Engineer: The target is a GCN5-related N-acetyltransferase from Pseudomonadota: MIIAETERLRLRHIELPDANFIYQLYNQPSFIKYIGDRGVHSVKDAETFIQKVQDNYQQYGFWLYLVERKDSNQPIGVNGLIQRDYLDAPDIGFALTTQFCGQGYAKESSLAILQHSKAKGHNHLYAITSPNNHLSEHLLKKLGFQFQRQDYFDNSTSPINLFQLDFGS

The starting design is a 76-residue minibinder: SRNRPLTPEEERQKVEAMAILEALQERLAQYAKSGPDGADPANPFAGMSLAELEARLEKVLVFLDEEGHVDGAFVN

This is the structural model for those sequences.
Amino acid sequence: MIIAETERLRLRHIELPDANFIYQLYNQPSFIKYIGDRGVHSVKDAETFIQKVQDNYQQYGFWLYLVERKDSNQPIGVNGLIQRDYLDAPDIGFALTTQFCGQGYAKESSLAILQHSKAKGHNHLYAITSPNNHLSEHLLKKLGFQFQRQDYFDNSTSPINLFQLDFGS
Amino acid sequence: SRNRPLTPEEERQKVEAMAILEALQERLAQYAKSGPDGADPANPFAGMSLAELEARLEKVLVFLDEEGHVDGAFVN
Repeated sequence: MIIAETERLRLRHIELPDANFIYQLYNQPSFIKYIGDRGVHSVKDAETFIQKVQDNYQQYGFWLYLVERKDSNQPIGVNGLIQRDYLDAPDIGFALTTQFCGQGYAKESSLAILQHSKAKGHNHLYAITSPNNHLSEHLLKKLGFQFQRQDYFDNSTSPINLFQLDFGS
Repeated sequence: SRNRPLTPEEERQKVEAMAILEALQERLAQYAKSGPDGADPANPFAGMSLAELEARLEKVLVFLDEEGHVDGAFVN
């Protein structure tokens, strides 16, 4: 199911045939560095992950979406919304393969996700970054997110940075 | 267009800016842990105040973003 199109990109539901791409993306060194190990250590693990994503589409009406180029149908990453037990609104999450960084795709797909979230009736969004993720934090600020605080939401020994965007402006 | 390959000069500038970013990130991480003292004297930013470090960080981030060479791509 296509949820948005941009100048260069298509955002759609993640499907089981995407499993090899999800496996490769989730084991990319930059993904591990800035997001962490999500336990997707095989293509079979990626299939299990995708089934959970599909369950979340039914439960919440949103989750992570596959980002692909319109001209080639090539997958380049994920972007979407995550609902955490300890937050009162979703947070935006995204990751691109290294080949497609630095071309404005993260901003382009994120603007589509902001519009998607607003259309679903959300009044605000969060974003969560690991410490020293300054390039992604710079993008978040350009999207209108404002730094709120550092926190230890999951009793982790490592802090995270919490950002917020209000859809009132 | 943002789709064209980088020239050798642009690639060199990107490598230099990324090295500056890494040194700033090291200095800022040390500052957060130990305050203004105890900086590695080999770090080119060891003598800067927090305000100066933050200003320099913003400058290198704007350069990397506006030249179209590197952007943020990893958010939880």

How does it sit?

Analyst: Binder helices 1 and 2 rest on a target helix. The binder's Leu21, Gln25, Leu57 and Leu61 gather around the target's His134, Leu135 and His138, and its Asp65 forms a salt bridge with Lys142. The binder's C-terminal tail, Val70 to Asn76, then runs to the target's strands, making backbone hydrogen bonds with Leu96, Phe94 and Ile128. Every structure and binding effect here is computed, and however plausible, none is measured.

Engineer: What does V62P do, in binder helix 2?

Analyst: It is predicted to impair binding severely. Val62 only grazes the target's His138, yet the mutant has no reliable pose. Proline lacks a backbone hydrogen-bond donor, so it may distort the helix that presents the binder's Leu61 and Asp65.

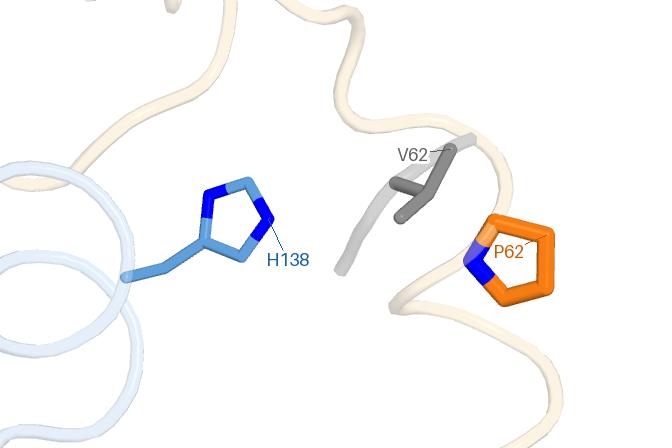
V62P near the target's His138, with the old side chain gray, the new one orange and target residues blue. Throughout, dashed lines are the polar contacts of just the one model drawn; the text goes by what most predictions agree on, which may be fewer bonds.

Engineer: And A73L, in the tail?

Analyst: Predicted affinity decreases. Ala73 lies against the target's Leu96 and pairs with its backbone. Leucine pairs with Phe94 instead and packs against it, Ser136 and Leu140. The pose shifts, and the binder's Phe74 loses Leu96 and Cys101, suggesting that the larger side chain pushes the tail out of register.

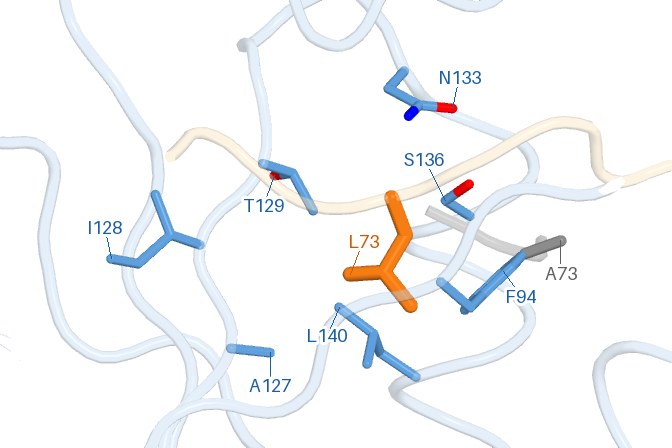
A73L near the target's Phe94, Ser136 and Leu140, with the old binder overlaid on the new pose.

Engineer: What about N76Q, at the tail's tip?

Analyst: This substitution is predicted to improve binding, and it becomes the running best. Like asparagine, glutamine packs against the target's Ile128 and uses its backbone to bond with Ile128 and Arg84, so its own contacts don't explain the gain. Elsewhere, the binder's Asn3 gains a hydrogen bond to Arg8, and its Gly72 one to the Leu135 backbone.

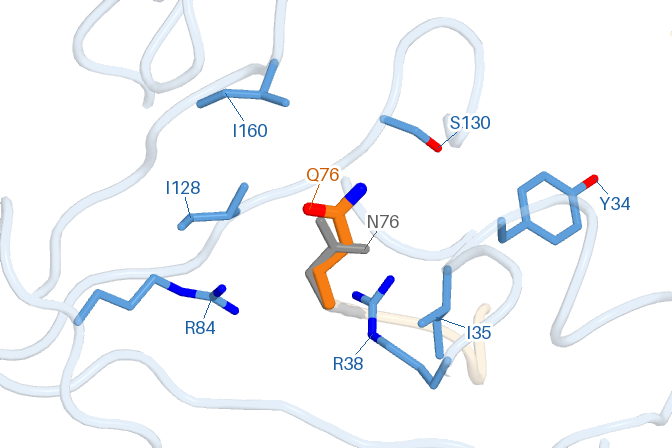
N76Q with the target's Arg84, Ile128 and Ile160.

Engineer: Keeping Gln76, what happens with Q25S in helix 1?

Analyst: Predicted affinity is higher, so the running best now carries N76Q+Q25S. Gln25 hydrogen-bonds to the target's His134 and the Asn132 backbone, while serine keeps just the His134 bond. The new Asn3 and Gly72 bonds disappear, but the binder's Arg2 now bonds to the target's Gly102 backbone. A short polar side chain may let the helix settle more comfortably against His134.

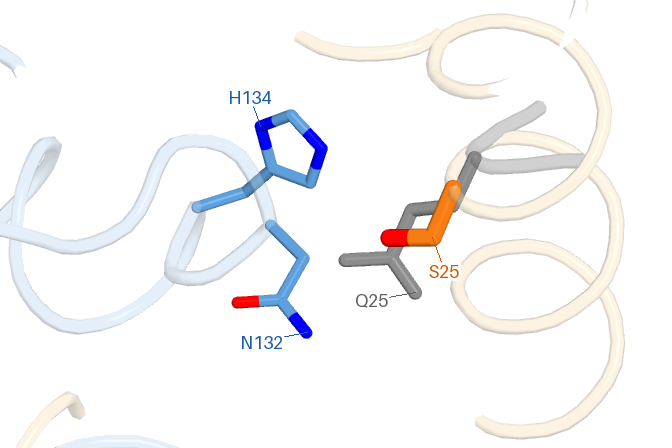
Q25S beside the target's Asn132 and His134.

Engineer: How does L61Y compare with that design?

Analyst: It is predicted to be highly damaging. The binder's Leu61, in helix 2, nestles against the target's His134, Leu135 and His138, and with tyrosine no dependable pose emerges. A long, rigid ring with a hydroxyl probably cannot fit where leucine does.

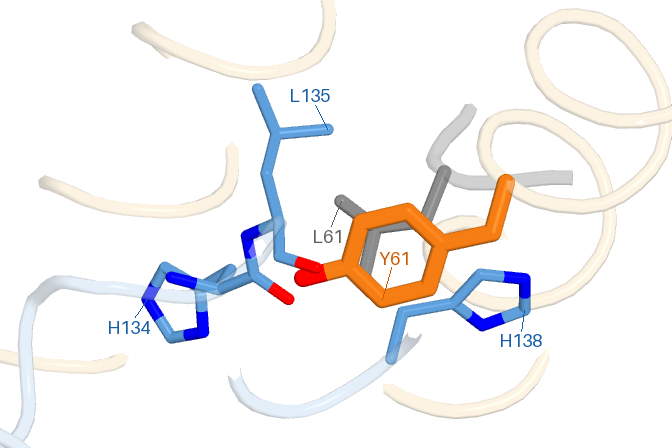
L61Y with the target's His134, Leu135 and His138.

Engineer: Back in the tail, what of V75S?

Analyst: Predicted affinity decreases sharply. Val75 pairs with the backbone of the target's Phe94 and packs against Phe94, Thr129 and Leu140. Serine gives these up and rests on Ile128 as the pose shifts. Valine is hydrophobic and favors an extended backbone, so serine probably holds this stretch poorly against the strand.

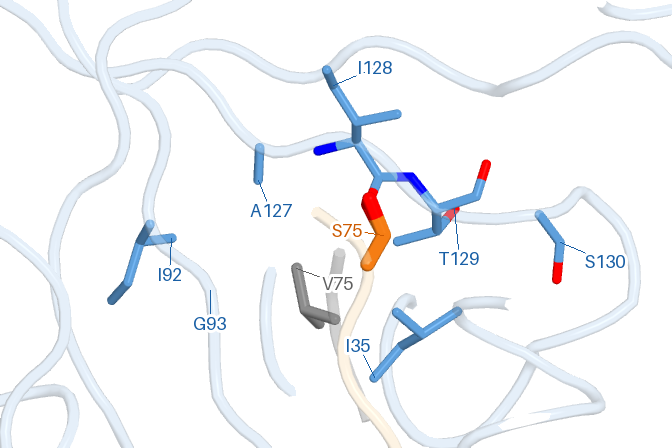
V75S near the target's Ile92, Ile128 and Thr129.

Engineer: And V62A, in helix 2?

Analyst: Predicted affinity is much lower. Alanine loses valine's faint touch on the target's His138, and the binder's Arg2 lets go of Gly102 and Gln103. So small a local change hardly explains the drop. Since alanine suits helices, the common thread with proline may be that valine's side chain supports the binder's own fold.

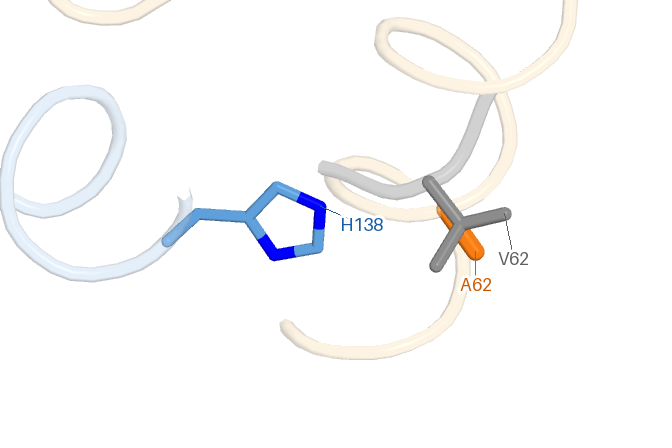
V62A beside the target's His138.

Engineer: What does F74Q do in the tail?

Analyst: It is predicted to impair binding greatly. The Phe74 ring sits in a largely hydrophobic pocket formed by the target's Ser30, Phe31, Tyr34, Ile35, Ala95, Leu96 and Cys101. Glutamine keeps the backbone bonds to Asn133 and Ser136 and adds a bond to the Leu96 backbone, but packs only against Ala95. That polar bond apparently cannot replace a buried ring.

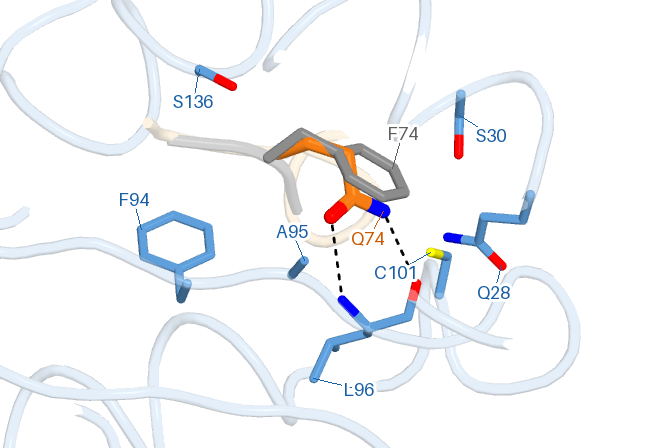
F74Q among the target's Ser30, Ala95, Leu96 and Cys101.

Engineer: How about L28I, in helix 1?

Analyst: The substitution is predicted to be very damaging. Leu28 just brushes the target's His134, and isoleucine makes no lasting contact. The binder's Ser25 loses its His134 bond, and Arg2 also detaches. Leucine's shape may matter for packing within the binder, though the interface contacts cannot establish that.

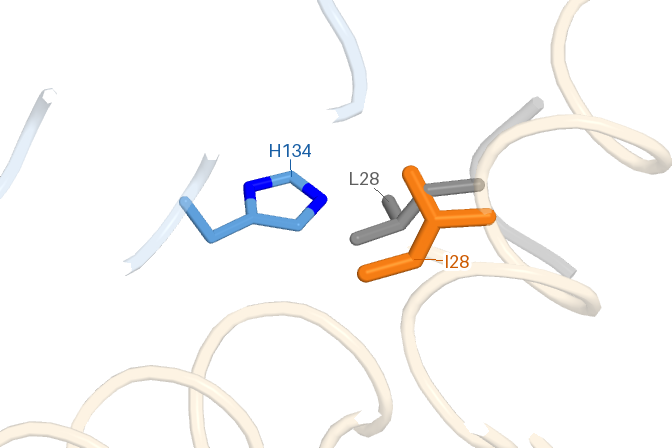
L28I next to the target's His134.

Engineer: What happens with Q76W?

Analyst: Predicted affinity falls steeply. Tryptophan keeps glutamine's contacts with the target's Ile128, adds packing against Ile35 and Ile160, and bonds to the Tyr34 backbone. However, the bond to Arg84 goes, as do the binder's Arg2 and Ser25 contacts. Accommodating the large ring may pull the tail's end out of place.

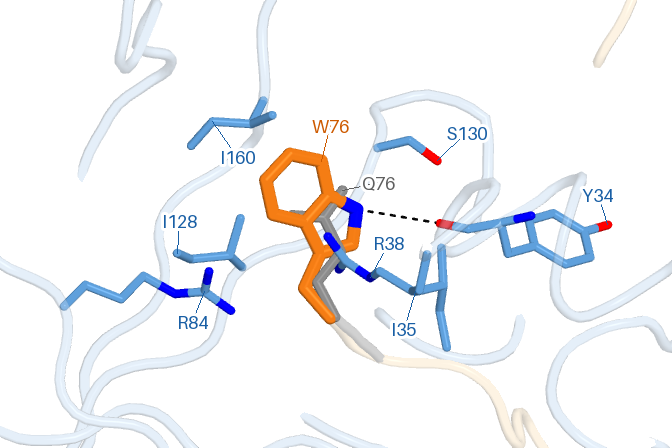
Q76W with the target's Tyr34, Ile35, Arg84, Ile128 and Ile160.

Engineer: And A73R?

Analyst: This mutant's predicted affinity is far lower. Arginine's backbone bonds to the target's Asn133 and Ser136, but alanine's pairing and packing with Leu96 are gone. The binder's Phe74 also loses Leu96, as it does when leucine occupies position 73. Both results suggest there is room for only a small side chain here.

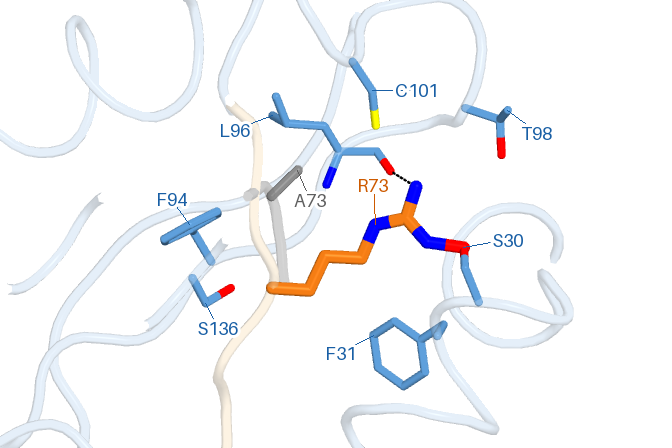
A73R near the target's Phe94, Leu96 and Ser136.

Engineer: What is the prediction for V75F?

Analyst: It is predicted to impair binding heavily. Valine's backbone pairing and close packing with the target's Phe94 give way to glancing contacts with residues including Ile35, Arg38 and Phe94, and the pose shifts. Being hydrophobic seems insufficient, since the broad ring probably cannot enter the space valine fills.

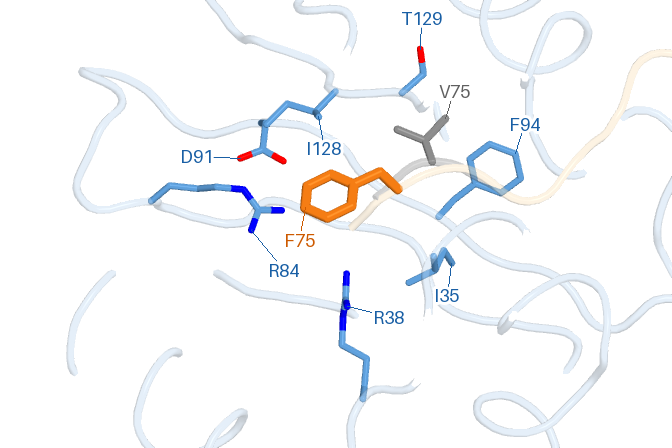
V75F among the target's Ile35, Arg38, Phe94 and Ile128.

Engineer: How does F74H fare?

Analyst: Predicted affinity decreases markedly. Histidine keeps phenylalanine's packing with the target's Ser30, Phe31, Tyr34, Ile35 and Ala95, and adds hydrogen bonds to Ser30 and the Leu96 backbone. It no longer packs against Leu96 or Cys101, though. Together with glutamine, this suggests the pocket prefers a full nonpolar ring to polar partners.

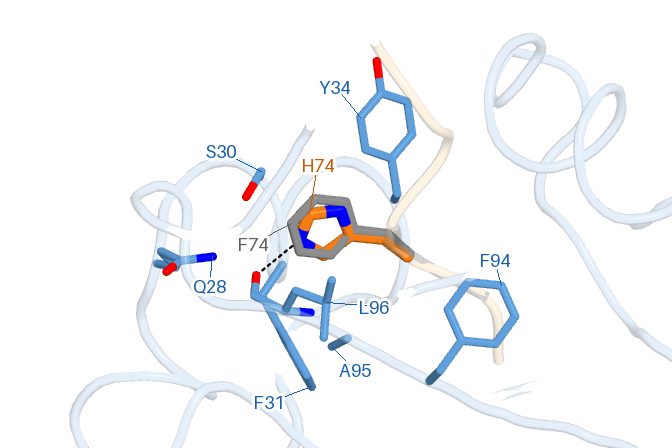
F74H with the target's Ser30, Phe31, Tyr34, Ala95 and Leu96.

Engineer: What about V75K?

Analyst: Predicted affinity is lower, though the drop is smaller than with serine or phenylalanine. Lysine retains valine's contacts with the target's Phe94, Thr129 and Leu140, and bonds to the Ile92 and Ile128 backbones. Meanwhile, the binder's Gln76 loses its pairing with Ile128. Lysine's hydrocarbon stem may partly mimic valine, while its charged tip is costly to bury and may displace that neighbor.

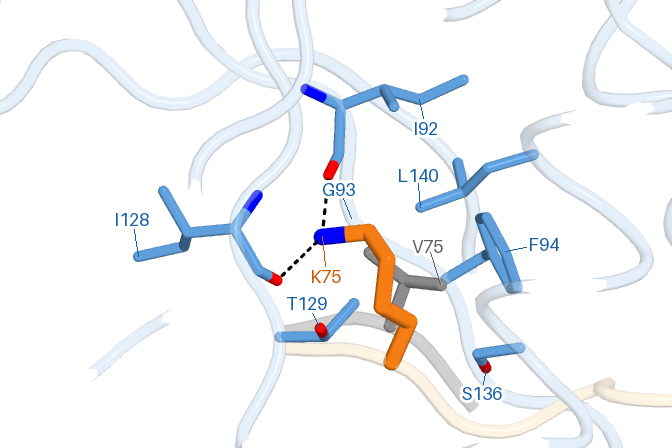
V75K with the target's Ile92, Phe94, Ile128, Thr129 and Leu140.

Engineer: And the opposite charge, V75D?

Analyst: That is predicted to be severely damaging. Aspartate forms a salt bridge with the target's Arg38 and pairs with Ile128, abandoning valine's place against Phe94, Thr129 and Leu140. The substitutions here that lose the Phe94 backbone pairing all fare worse than lysine, which suggests that this pairing matters more than a new salt bridge.

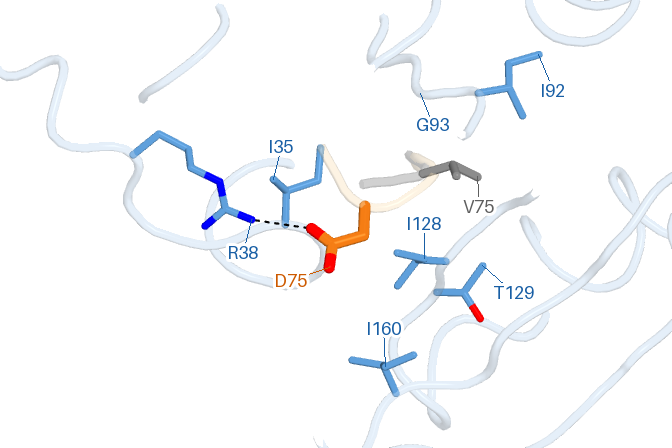
V75D near the target's Arg38, Ile128 and Thr129.

Engineer: What does Q76Y do?

Analyst: Predicted affinity drops by a wide margin. Tyrosine keeps the pairing with the target's Ile128 and spreads across Ile35, Thr129, Ser130 and Ile160. Like tryptophan, it loses glutamine's backbone bond to Arg84, and the binder's Arg2 comes away. Extra aromatic packing appears not to compensate for disturbing the tail's end.

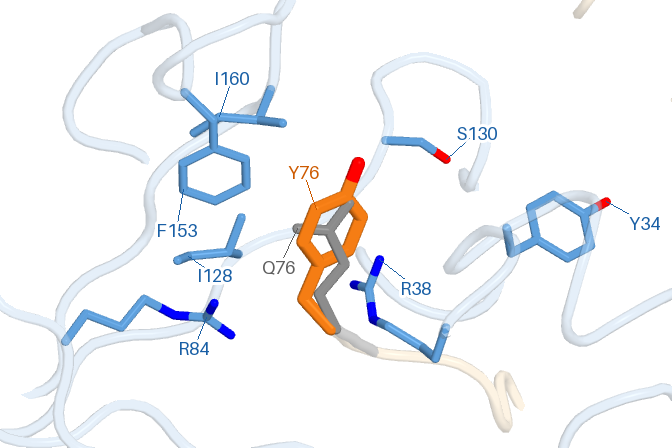
Q76Y with the target's Arg84, Ile128, Ser130 and Ile160.

Engineer: And R2T, in the binder's N-terminal loop?

Analyst: It is predicted to impair binding substantially. Arg2 bonds to the target's Gly102 backbone and lies against Gln103, whereas threonine makes no persistent contact. The binder's Asp71 also stops packing against Gly102. Arginine's reach probably lets it secure this target loop alongside the tail.

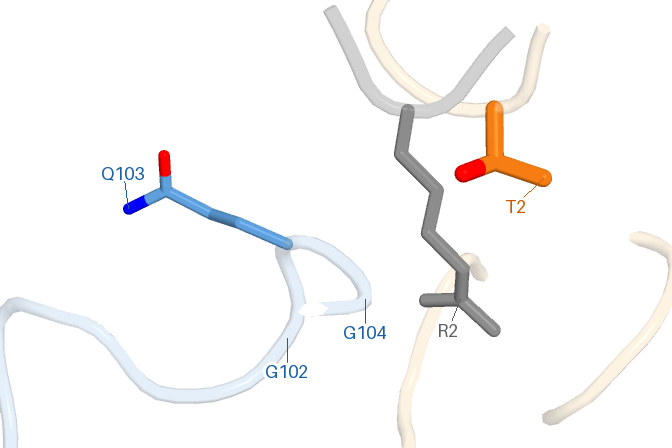
R2T near the target's Gly102, Gln103 and Gly104.

Engineer: How does L28A turn out?

Analyst: Predicted affinity is much lower. Leu28 has only slight contact with the target's His134, but the alanine mutant cannot be placed with any confidence. With isoleucine also unfavorable, the likeliest inference is that leucine's size and shape both help arrange the binder's helices.

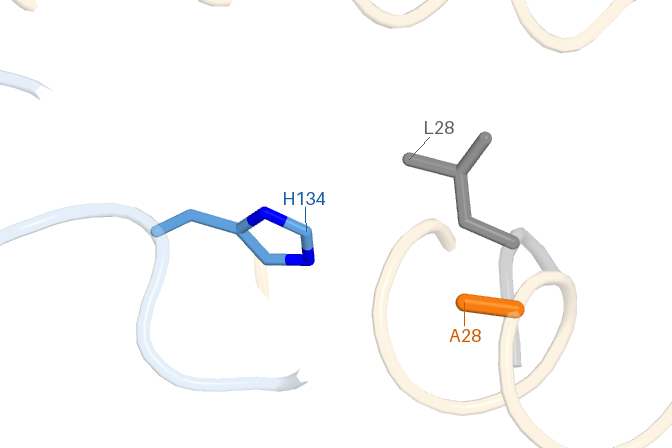
L28A beside the target's His134, with the mutant overlaid on the earlier design's pose.

Engineer: Which design comes out best overall?

Analyst: The one carrying N76Q+Q25S. Its predicted affinity is far higher than the starting design's, and its interface is modelled with confidence.

Its sequence is: SRNRPLTPEEERQKVEAMAILEALSERLAQYAKSGPDGADPANPFAGMSLAELEARLEKVLVFLDEEGHVDGAFVQ

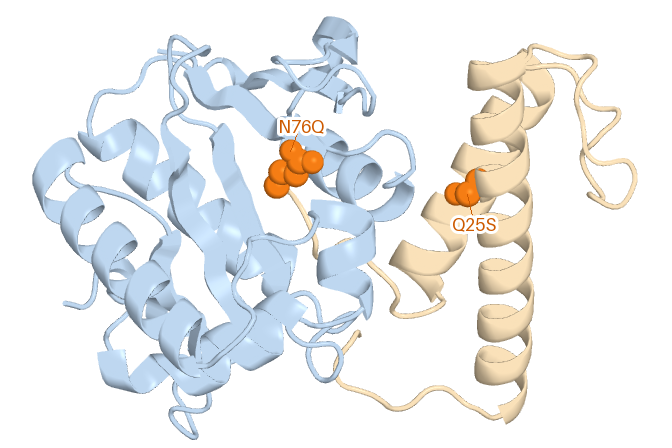
The whole final complex, with the target pale blue, the binder pale orange and the side chains that differ from the start as orange spheres.

Engineer: So what does this target want from a binder?

Analyst: The predictions favor an extended tail whose backbone pairs with the target's Leu96, Phe94 and Ile128. Along it, they favor a small alanine at binder position 73, phenylalanine at 74 to fill the hydrophobic pocket, and a compact valine at 75. At 76, glutamine is preferred to asparagine, and both keep the backbone bond to the target's Arg84.

Against the target's helix, they favor the binder's Leu61 on His134, Leu135 and His138, with a short polar serine at 25 bonding to His134. Binder residues Leu21, Leu57, Leu64 and Val70 add packing and Asp65 pairs with the target's Lys142, although no mutant tests these. The binder's long Arg2 is favored for reaching the target's Gly102 loop.

The predictions disfavor bulk at binder positions 61, 73, 75 and 76, and polar or charged replacements at 74 and 75, even ones that add hydrogen bonds or a salt bridge. They also favor keeping the binder's Leu28 and Val62, which scarcely meet the target but may hold the helices in shape.